The target is ribosome-binding factor A from Herpetosiphonaceae.

Target sequence: MAKNKRVEQVAEEIKTILSNAIQFEIQDPRLGFVTLTSVNVSPDLYHANINVSVMGDDTARKDSLATLDRAKGFLRRELGQQMKLRAVPELHFHLDVTIDTRQYMDTLFNQVDEERRVNPPKLDDE

Starting minibinder sequence: SPAEEPLEDLFREMINFLESQLRHVRESGGEGIEELRAEARFFEEPMERFGEINPEVLREFLRVRERIFQ

Here is the predicted structure of the unmutated complex.
């Protein structure tokens, strides 16, 4: 439906803006390596649920979520400055326990191994 | 390679993260250095795995790591 397309466009834009702000503008040593895995915006556009993956142990995960929660005001200001919204959505951060960065890396490494099996390095002289 | 580019991008982002955090630690007079060292150690194993694919990225990581521990 057309309104779902608008919600998806807003969510994608939020994901891009927040990923950049988190990587470059939050300077807190307790913030670990954070990847935004998905953003889901409510149909009324008042709420954004943001799933994050943190590379590290349970302490790094908890510290990173706490840091993001403390930074909500700053992050909402970044959205308001960079997006044309009637109201900036409330941000809700959740740890993504279904996909983590290490599992994603392993998937990519396996794909490289499969590519090399199908297309092995240069053959010897025959 | 379709699989190598996303992997290289991910590892270069990890290096950029460590470098940014090192700058912040130095500007704060060393606050957070132990947390940063723990993160660098956590990245060592996957970075060594990627070094078999792209040795240049591993060398960049090792230079940043050296600065973090000294």
């Amino acid at each position: 439906m057309a309104k779902n397309k608008r919600v998806e466009q807003v969510a994608e834009e939020i994901k891009t803006i927040l990923s950049n702000a988190i990587q470059f503008e939050i300077q807190d040593p307790r913030l670990g390596f954070v990847t935004l895995t998905s953003v889901n915006v409510s149909p009324d556009l008042y709420h954004a649920n943001i799933n994050v993956s943190v590379m590290g142990d349970d302490t790094a995960r908890k510290d990173s979520l706490a840091t993001l929660d403390r930074a909500k005001g700053f992050l909402r200001r970044e959205l308001g400055q960079q997006m044309k919204l009637r109201a900036v959505p409330e941000l809700h951060f959740h740890l993504d326990v279904t996909i983590d960065t290490r599992q994603y890396m392993d998937t990519l490494f396996n794909q490289v191994d499969e590519e090399r099996r199908v297309n092995p390095p240069k053959l010897d002289d025959e | 390679s379709p699989a190598e580019e996303p992997l290289e991008d991910l590892f270069r982002e990890m290096i950029n993260f460590l470098e940014s955090q090192l700058r912040h630690v130095r500007e704060s007079g060393g606050e957070g250095i132990e947390e940063l060292r723990a993160e660098a150690r956590f990245f060592e194993e996957p970075m060594e795995r990627f070094g078999e694919i792209n040795p240049e990225v591993l060398r960049e990581f090792l230079r940043v790591r050296e600065r973090i521990f000294q």

All structures and binding effects described here are computed predictions, and none has been measured.

Problem: In round 1, how does p.Leu7Asp, in helix 1 of the binder, compare with the starting design?

Solution: It is predicted to be deleterious. Neither version can be placed reliably on the target, so contacts cannot explain the result. The starting design remains the parent, the best design so far, on which the next substitution is made.

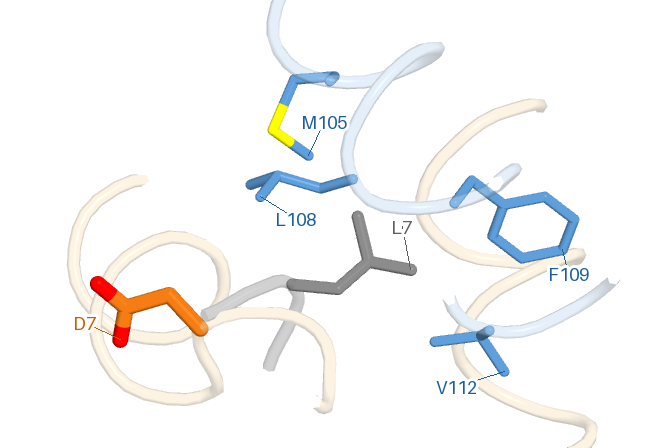
Binder p.Leu7Asp, with the old side chain in gray, the new one in orange, and target Met105, Leu108, Phe109 and Val112 in blue. Throughout, dashed lines are the polar contacts of just the one model drawn; a bond that most other predictions lack is treated as absent in the text.

Problem: What follows from p.Ala3Gln, early in helix 1, in round 2?

Solution: The variant is inferior by the score and is dropped. Glutamine is longer and more polar than alanine, but the binding position is uncertain with either.

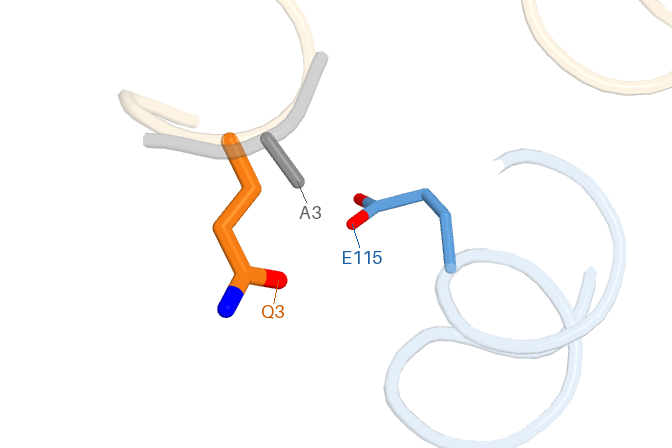
Binder p.Ala3Gln and target Glu115, with the old binder overlaid on the new pose.

Problem: Round 3 shortens an acidic side chain in helix 2. How does p.Glu39Asp fare?

Solution: It is predicted to be neutral, and the parent keeps Glu39. The variant can be placed on the target, although its aspartate makes no consistent contact there.

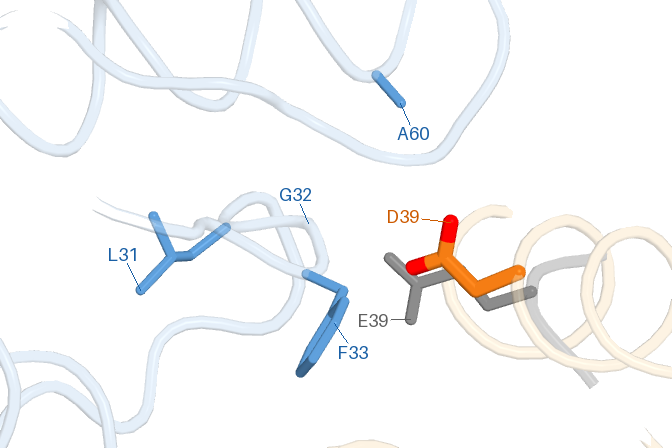
Binder p.Glu39Asp with target Leu31, Gly32, Phe33 and Ala60.

Problem: What does p.Phe17Leu, in helix 1, do in round 4?

Solution: Predicted affinity decreases, so Phe17 stays. An aromatic ring gives way to a smaller, branched side chain, but neither model is certain enough to show why this matters.

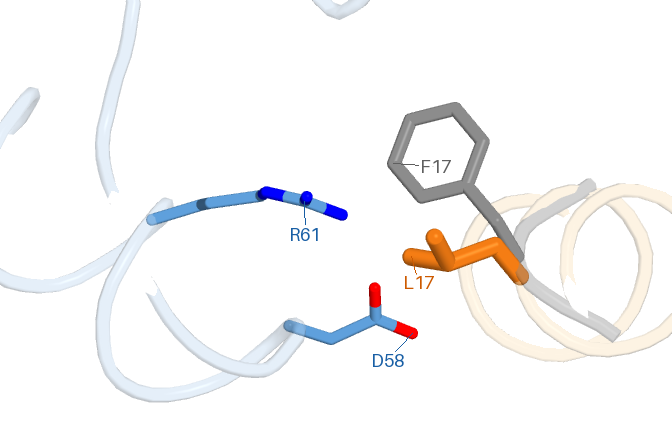
Binder p.Phe17Leu and target Asp58 and Arg61, with the old binder overlaid on the new pose.

Problem: Round 5 brings p.Leu10Phe to helix 1. What happens?

Solution: The modelled interface improves, and this variant becomes the parent. The binder now adopts a well-defined position, with Phe10 against target Phe33, Tyr104, Met105 and Leu108. The larger ring probably fills this aromatic and aliphatic patch better than leucine does, bridging a target loop and helix.

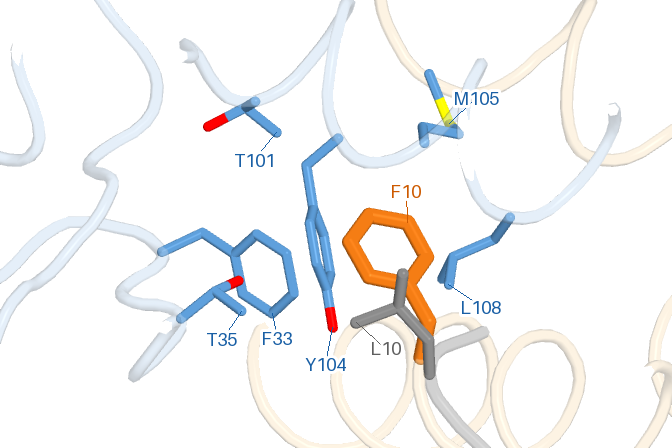
Binder p.Leu10Phe with target Phe33, Thr35, Thr101, Tyr104, Met105 and Leu108.

Problem: How does the binder's N-terminus respond to p.Ser1His in round 6?

Solution: The substitution is predicted to be tolerated, but is not carried forward. Serine hydrogen-bonds to target Glu115, whereas histidine rests against it, apparently an even exchange.

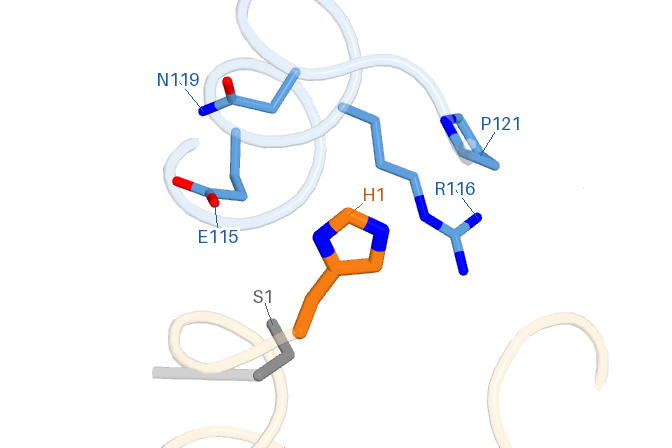
Binder p.Ser1His with target Glu115, Arg116, Asn119 and Pro121.

Problem: In round 7, what is the effect of p.Phe17Arg in helix 1?

Solution: It is predicted to be damaging, and the parent stands. Binder Phe17 lies against Gly32 and Phe33 of a target loop, while the arginine variant has no dependable placement. A flexible, charged side chain is probably a poor substitute for a flat, nonpolar ring on that surface.

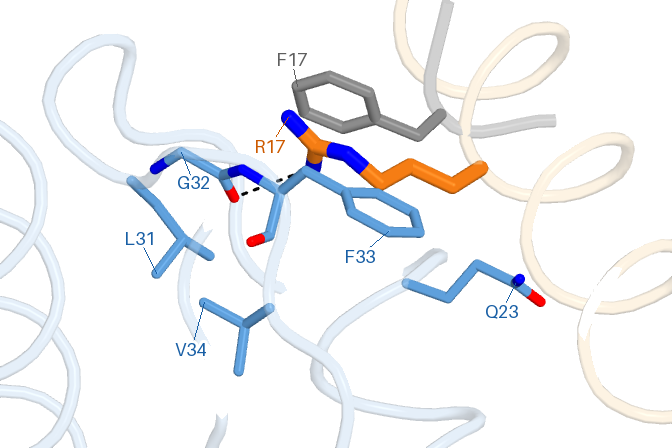
Binder p.Phe17Arg with target Gln23, Leu31, Gly32, Phe33 and Val34.

Problem: Round 8 repeats p.Phe17Leu, now in a parent carrying Phe10. What is the outcome?

Solution: Predicted affinity decreases sharply, so Phe17 is retained. Without its ring against target Gly32 and Phe33, the model again fails to settle on a binding position. Since leucine is also nonpolar, hydrophobicity alone seems insufficient, and the ring's size or flatness probably matters.

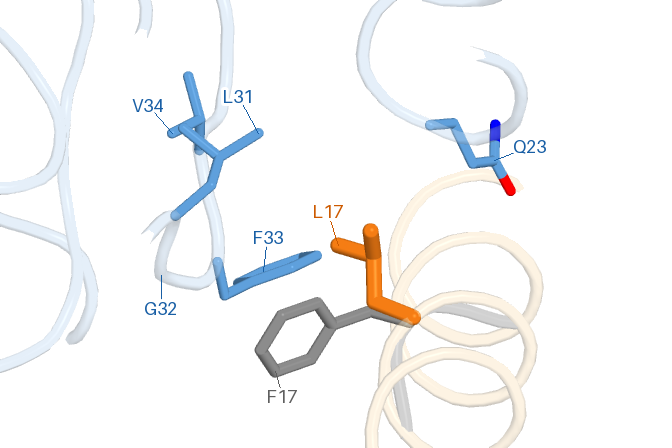
Binder p.Phe17Leu overlaid on the earlier design's pose, with target Gln23, Leu31, Gly32, Phe33 and Val34.

Problem: What comes of adding a hydroxyl to helix 1 with p.Ala3Ser in round 9?

Solution: The change is predicted to be neutral, and Ala3 stays. Alanine touches target Gln111, Val112 and Glu115, and its backbone hydrogen-bonds to Glu115. Serine adds a side-chain hydrogen bond to Glu115 and keeps all but the Gln111 contact. The new bond may bring little because water competes for the same groups.

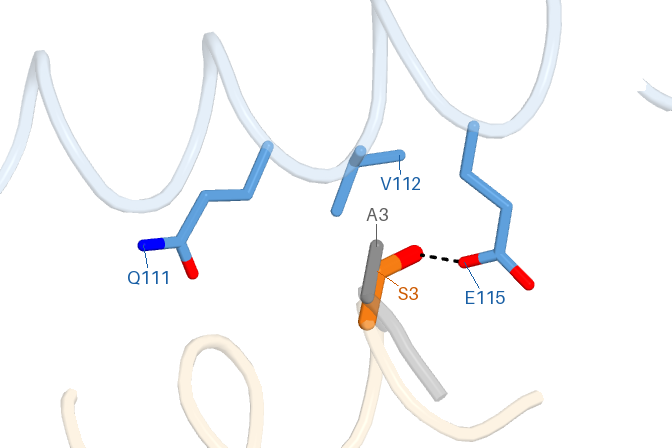
Binder p.Ala3Ser with target Gln111, Val112 and Glu115.

Problem: How does p.Asn16His, in helix 1, rank in round 10?

Solution: It is superior by the score and joins the parent. Asparagine hydrogen-bonds to target Gln23 and lies against both Gln23 and Phe24. Histidine keeps these neighbours but bonds to the backbone of Gln23. Its polar aromatic ring may suit a site that offers both a hydrogen-bond partner and a phenylalanine.

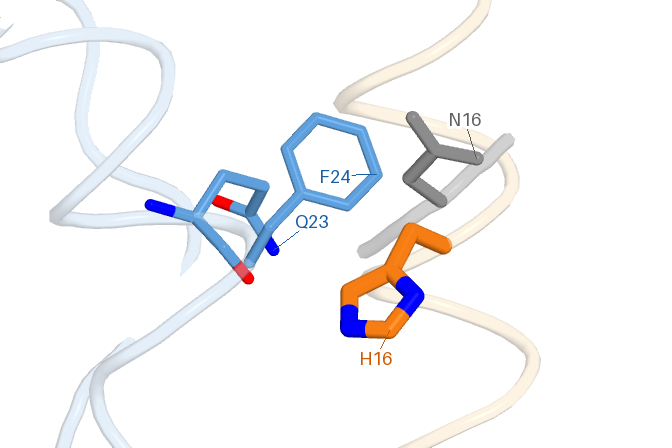
Binder p.Asn16His with target Gln23 and Phe24.

Problem: Round 11 replaces a proline within helix 2. What does p.Pro46Ile do?

Solution: The modelled interface deteriorates severely, and the parent is unchanged. Binder Pro46 sits against target Met105, whereas the isoleucine variant cannot be positioned reliably. Although proline often disrupts helices, its compact ring or its effect on helix shape may be needed here.

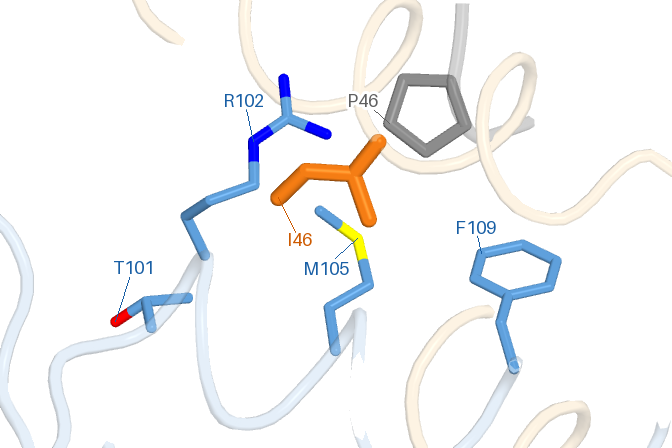
Binder p.Pro46Ile overlaid on the earlier design's pose, with target Thr101, Arg102, Met105 and Phe109.

Problem: What is the result of p.Phe50Leu, in helix 2, in round 12?

Solution: It is predicted to be tolerated, though the parent keeps Phe50. Both side chains meet target Phe109. In the variant, binder Leu7 also gains contact with target Val112, and binder Ile53 with target Phe109, which may compensate for the smaller residue.

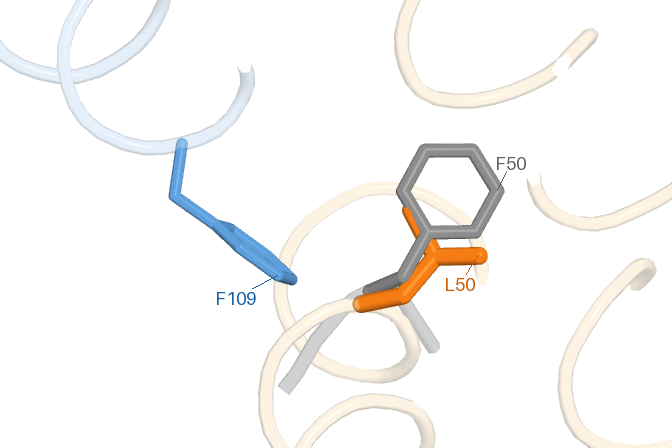
Binder p.Phe50Leu with target Phe109.

Problem: Round 13 enlarges an aromatic side chain in helix 2. How does p.Phe42Trp compare?

Solution: It is inferior by the score and is set aside. Both residues contact target Met55, Arg102 and Met105, so the partners alone do not explain the difference. The bulkier indole may fit less comfortably among them.

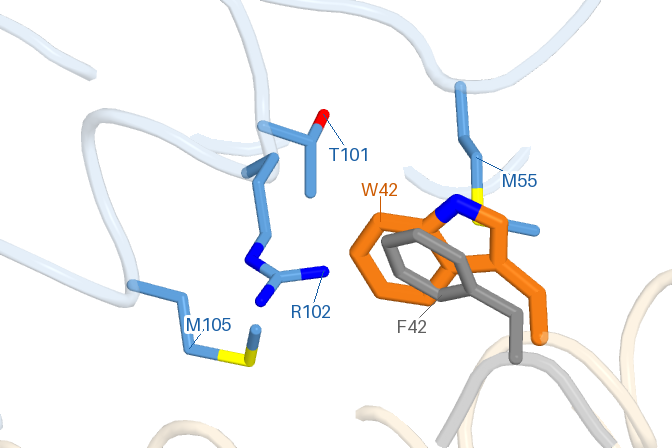
Binder p.Phe42Trp with target Met55, Thr101, Arg102 and Met105.

Problem: In round 14, what follows from p.His16Met in helix 1?

Solution: The substitution is predicted to be deleterious, so His16 remains. Methionine still touches target Phe24 but loses both the packing and the hydrogen bond with Gln23. Asparagine and histidine each engage that glutamine, which suggests that a polar group is useful here.

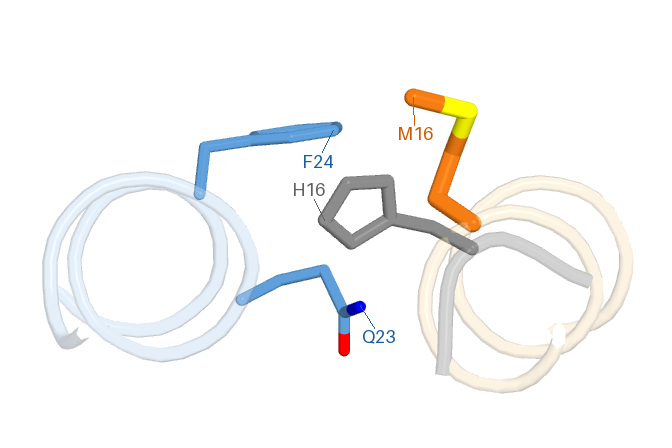
Binder p.His16Met with target Gln23 and Phe24.

Problem: Round 15 exchanges one ring for another in helix 1. What does p.Phe11His do?

Solution: It is predicted to be highly damaging and is not kept. Binder Phe11 nestles against target Met105 and Phe109, but with histidine the binding arrangement becomes uncertain. The smaller, more polar ring is probably ill suited to this hydrophobic helix face.

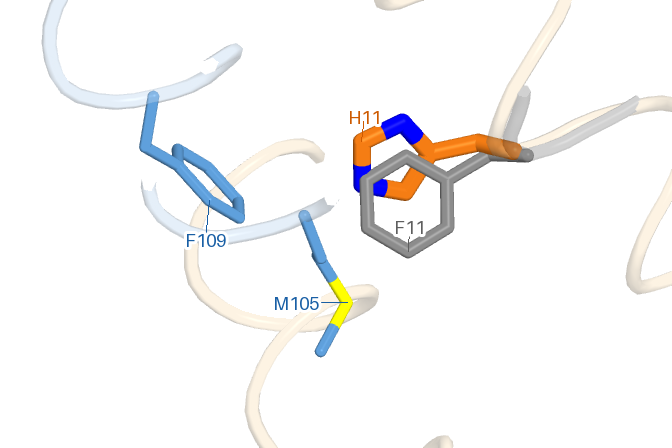
Binder p.Phe11His overlaid on the earlier design's pose, with target Met105 and Phe109.

Problem: How does p.Ser20Arg, in helix 1, fare in round 16?

Solution: Predicted affinity increases, and the variant becomes the parent. Serine has no lasting contact with the target. Arginine reaches a target loop, hydrogen-bonding to the backbone of Ile26 and Leu31 and lying against Gln27 and Leu31. Binder His24 also gains a hydrogen bond to the backbone of target Gln27. Arginine's length and multiple donors plausibly suit a loop whose carbonyls are available for bonding.

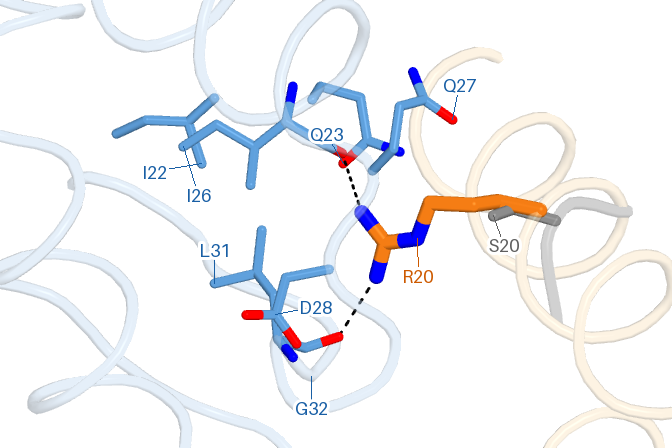
Binder p.Ser20Arg with target Ile22, Gln23, Ile26, Gln27, Asp28, Leu31 and Gly32.

The best design in the series carries p.Leu10Phe/p.Asn16His/p.Ser20Arg. It is far superior to the start by the score, and its interface is predicted with confidence.

Final sequence: SPAEEPLEDFFREMIHFLERQLRHVRESGGEGIEELRAEARFFEEPMERFGEINPEVLREFLRVRERIFQ

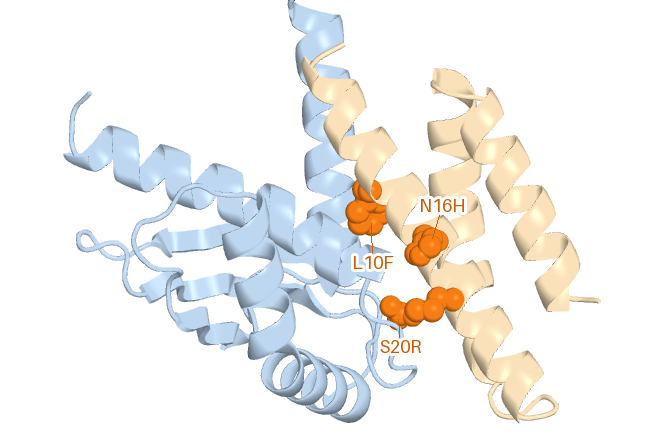
The whole final complex, with the target in pale blue, the binder in pale orange, and side chains that differ from the start as orange spheres.

Against this target, the predictions favor a hydrophobic, largely aromatic centre. Binder Phe10, Phe11 and Phe17 together cover the target loop around Phe33 and the helix face bearing Met105, Leu108 and Phe109. From helix 2, binder Phe42 and Pro46 also meet target Met105, while position 50 accepts phenylalanine or leucine. Binder Leu7, Met14 and Phe43 add to this surface in the final model, although the latter two are untested.

Around that centre, the predictions favor polar side chains that reach the target: arginine at binder position 20 for the loop backbone, and histidine at 16 for target Gln23 and Phe24. The histidine's hydrogen bond is absent from the final model, so its packing may matter more. The substitutions tried at binder positions 1, 3 and 39 offer no predicted gain.

The changes to avoid in the binder, by these predictions, are leucine or arginine at 17, histidine at 11, isoleucine at 46, tryptophan at 42 and methionine at 16. Aspartate at 7 and glutamine at 3 are also disfavored, though tested only in the poorly placed starting design.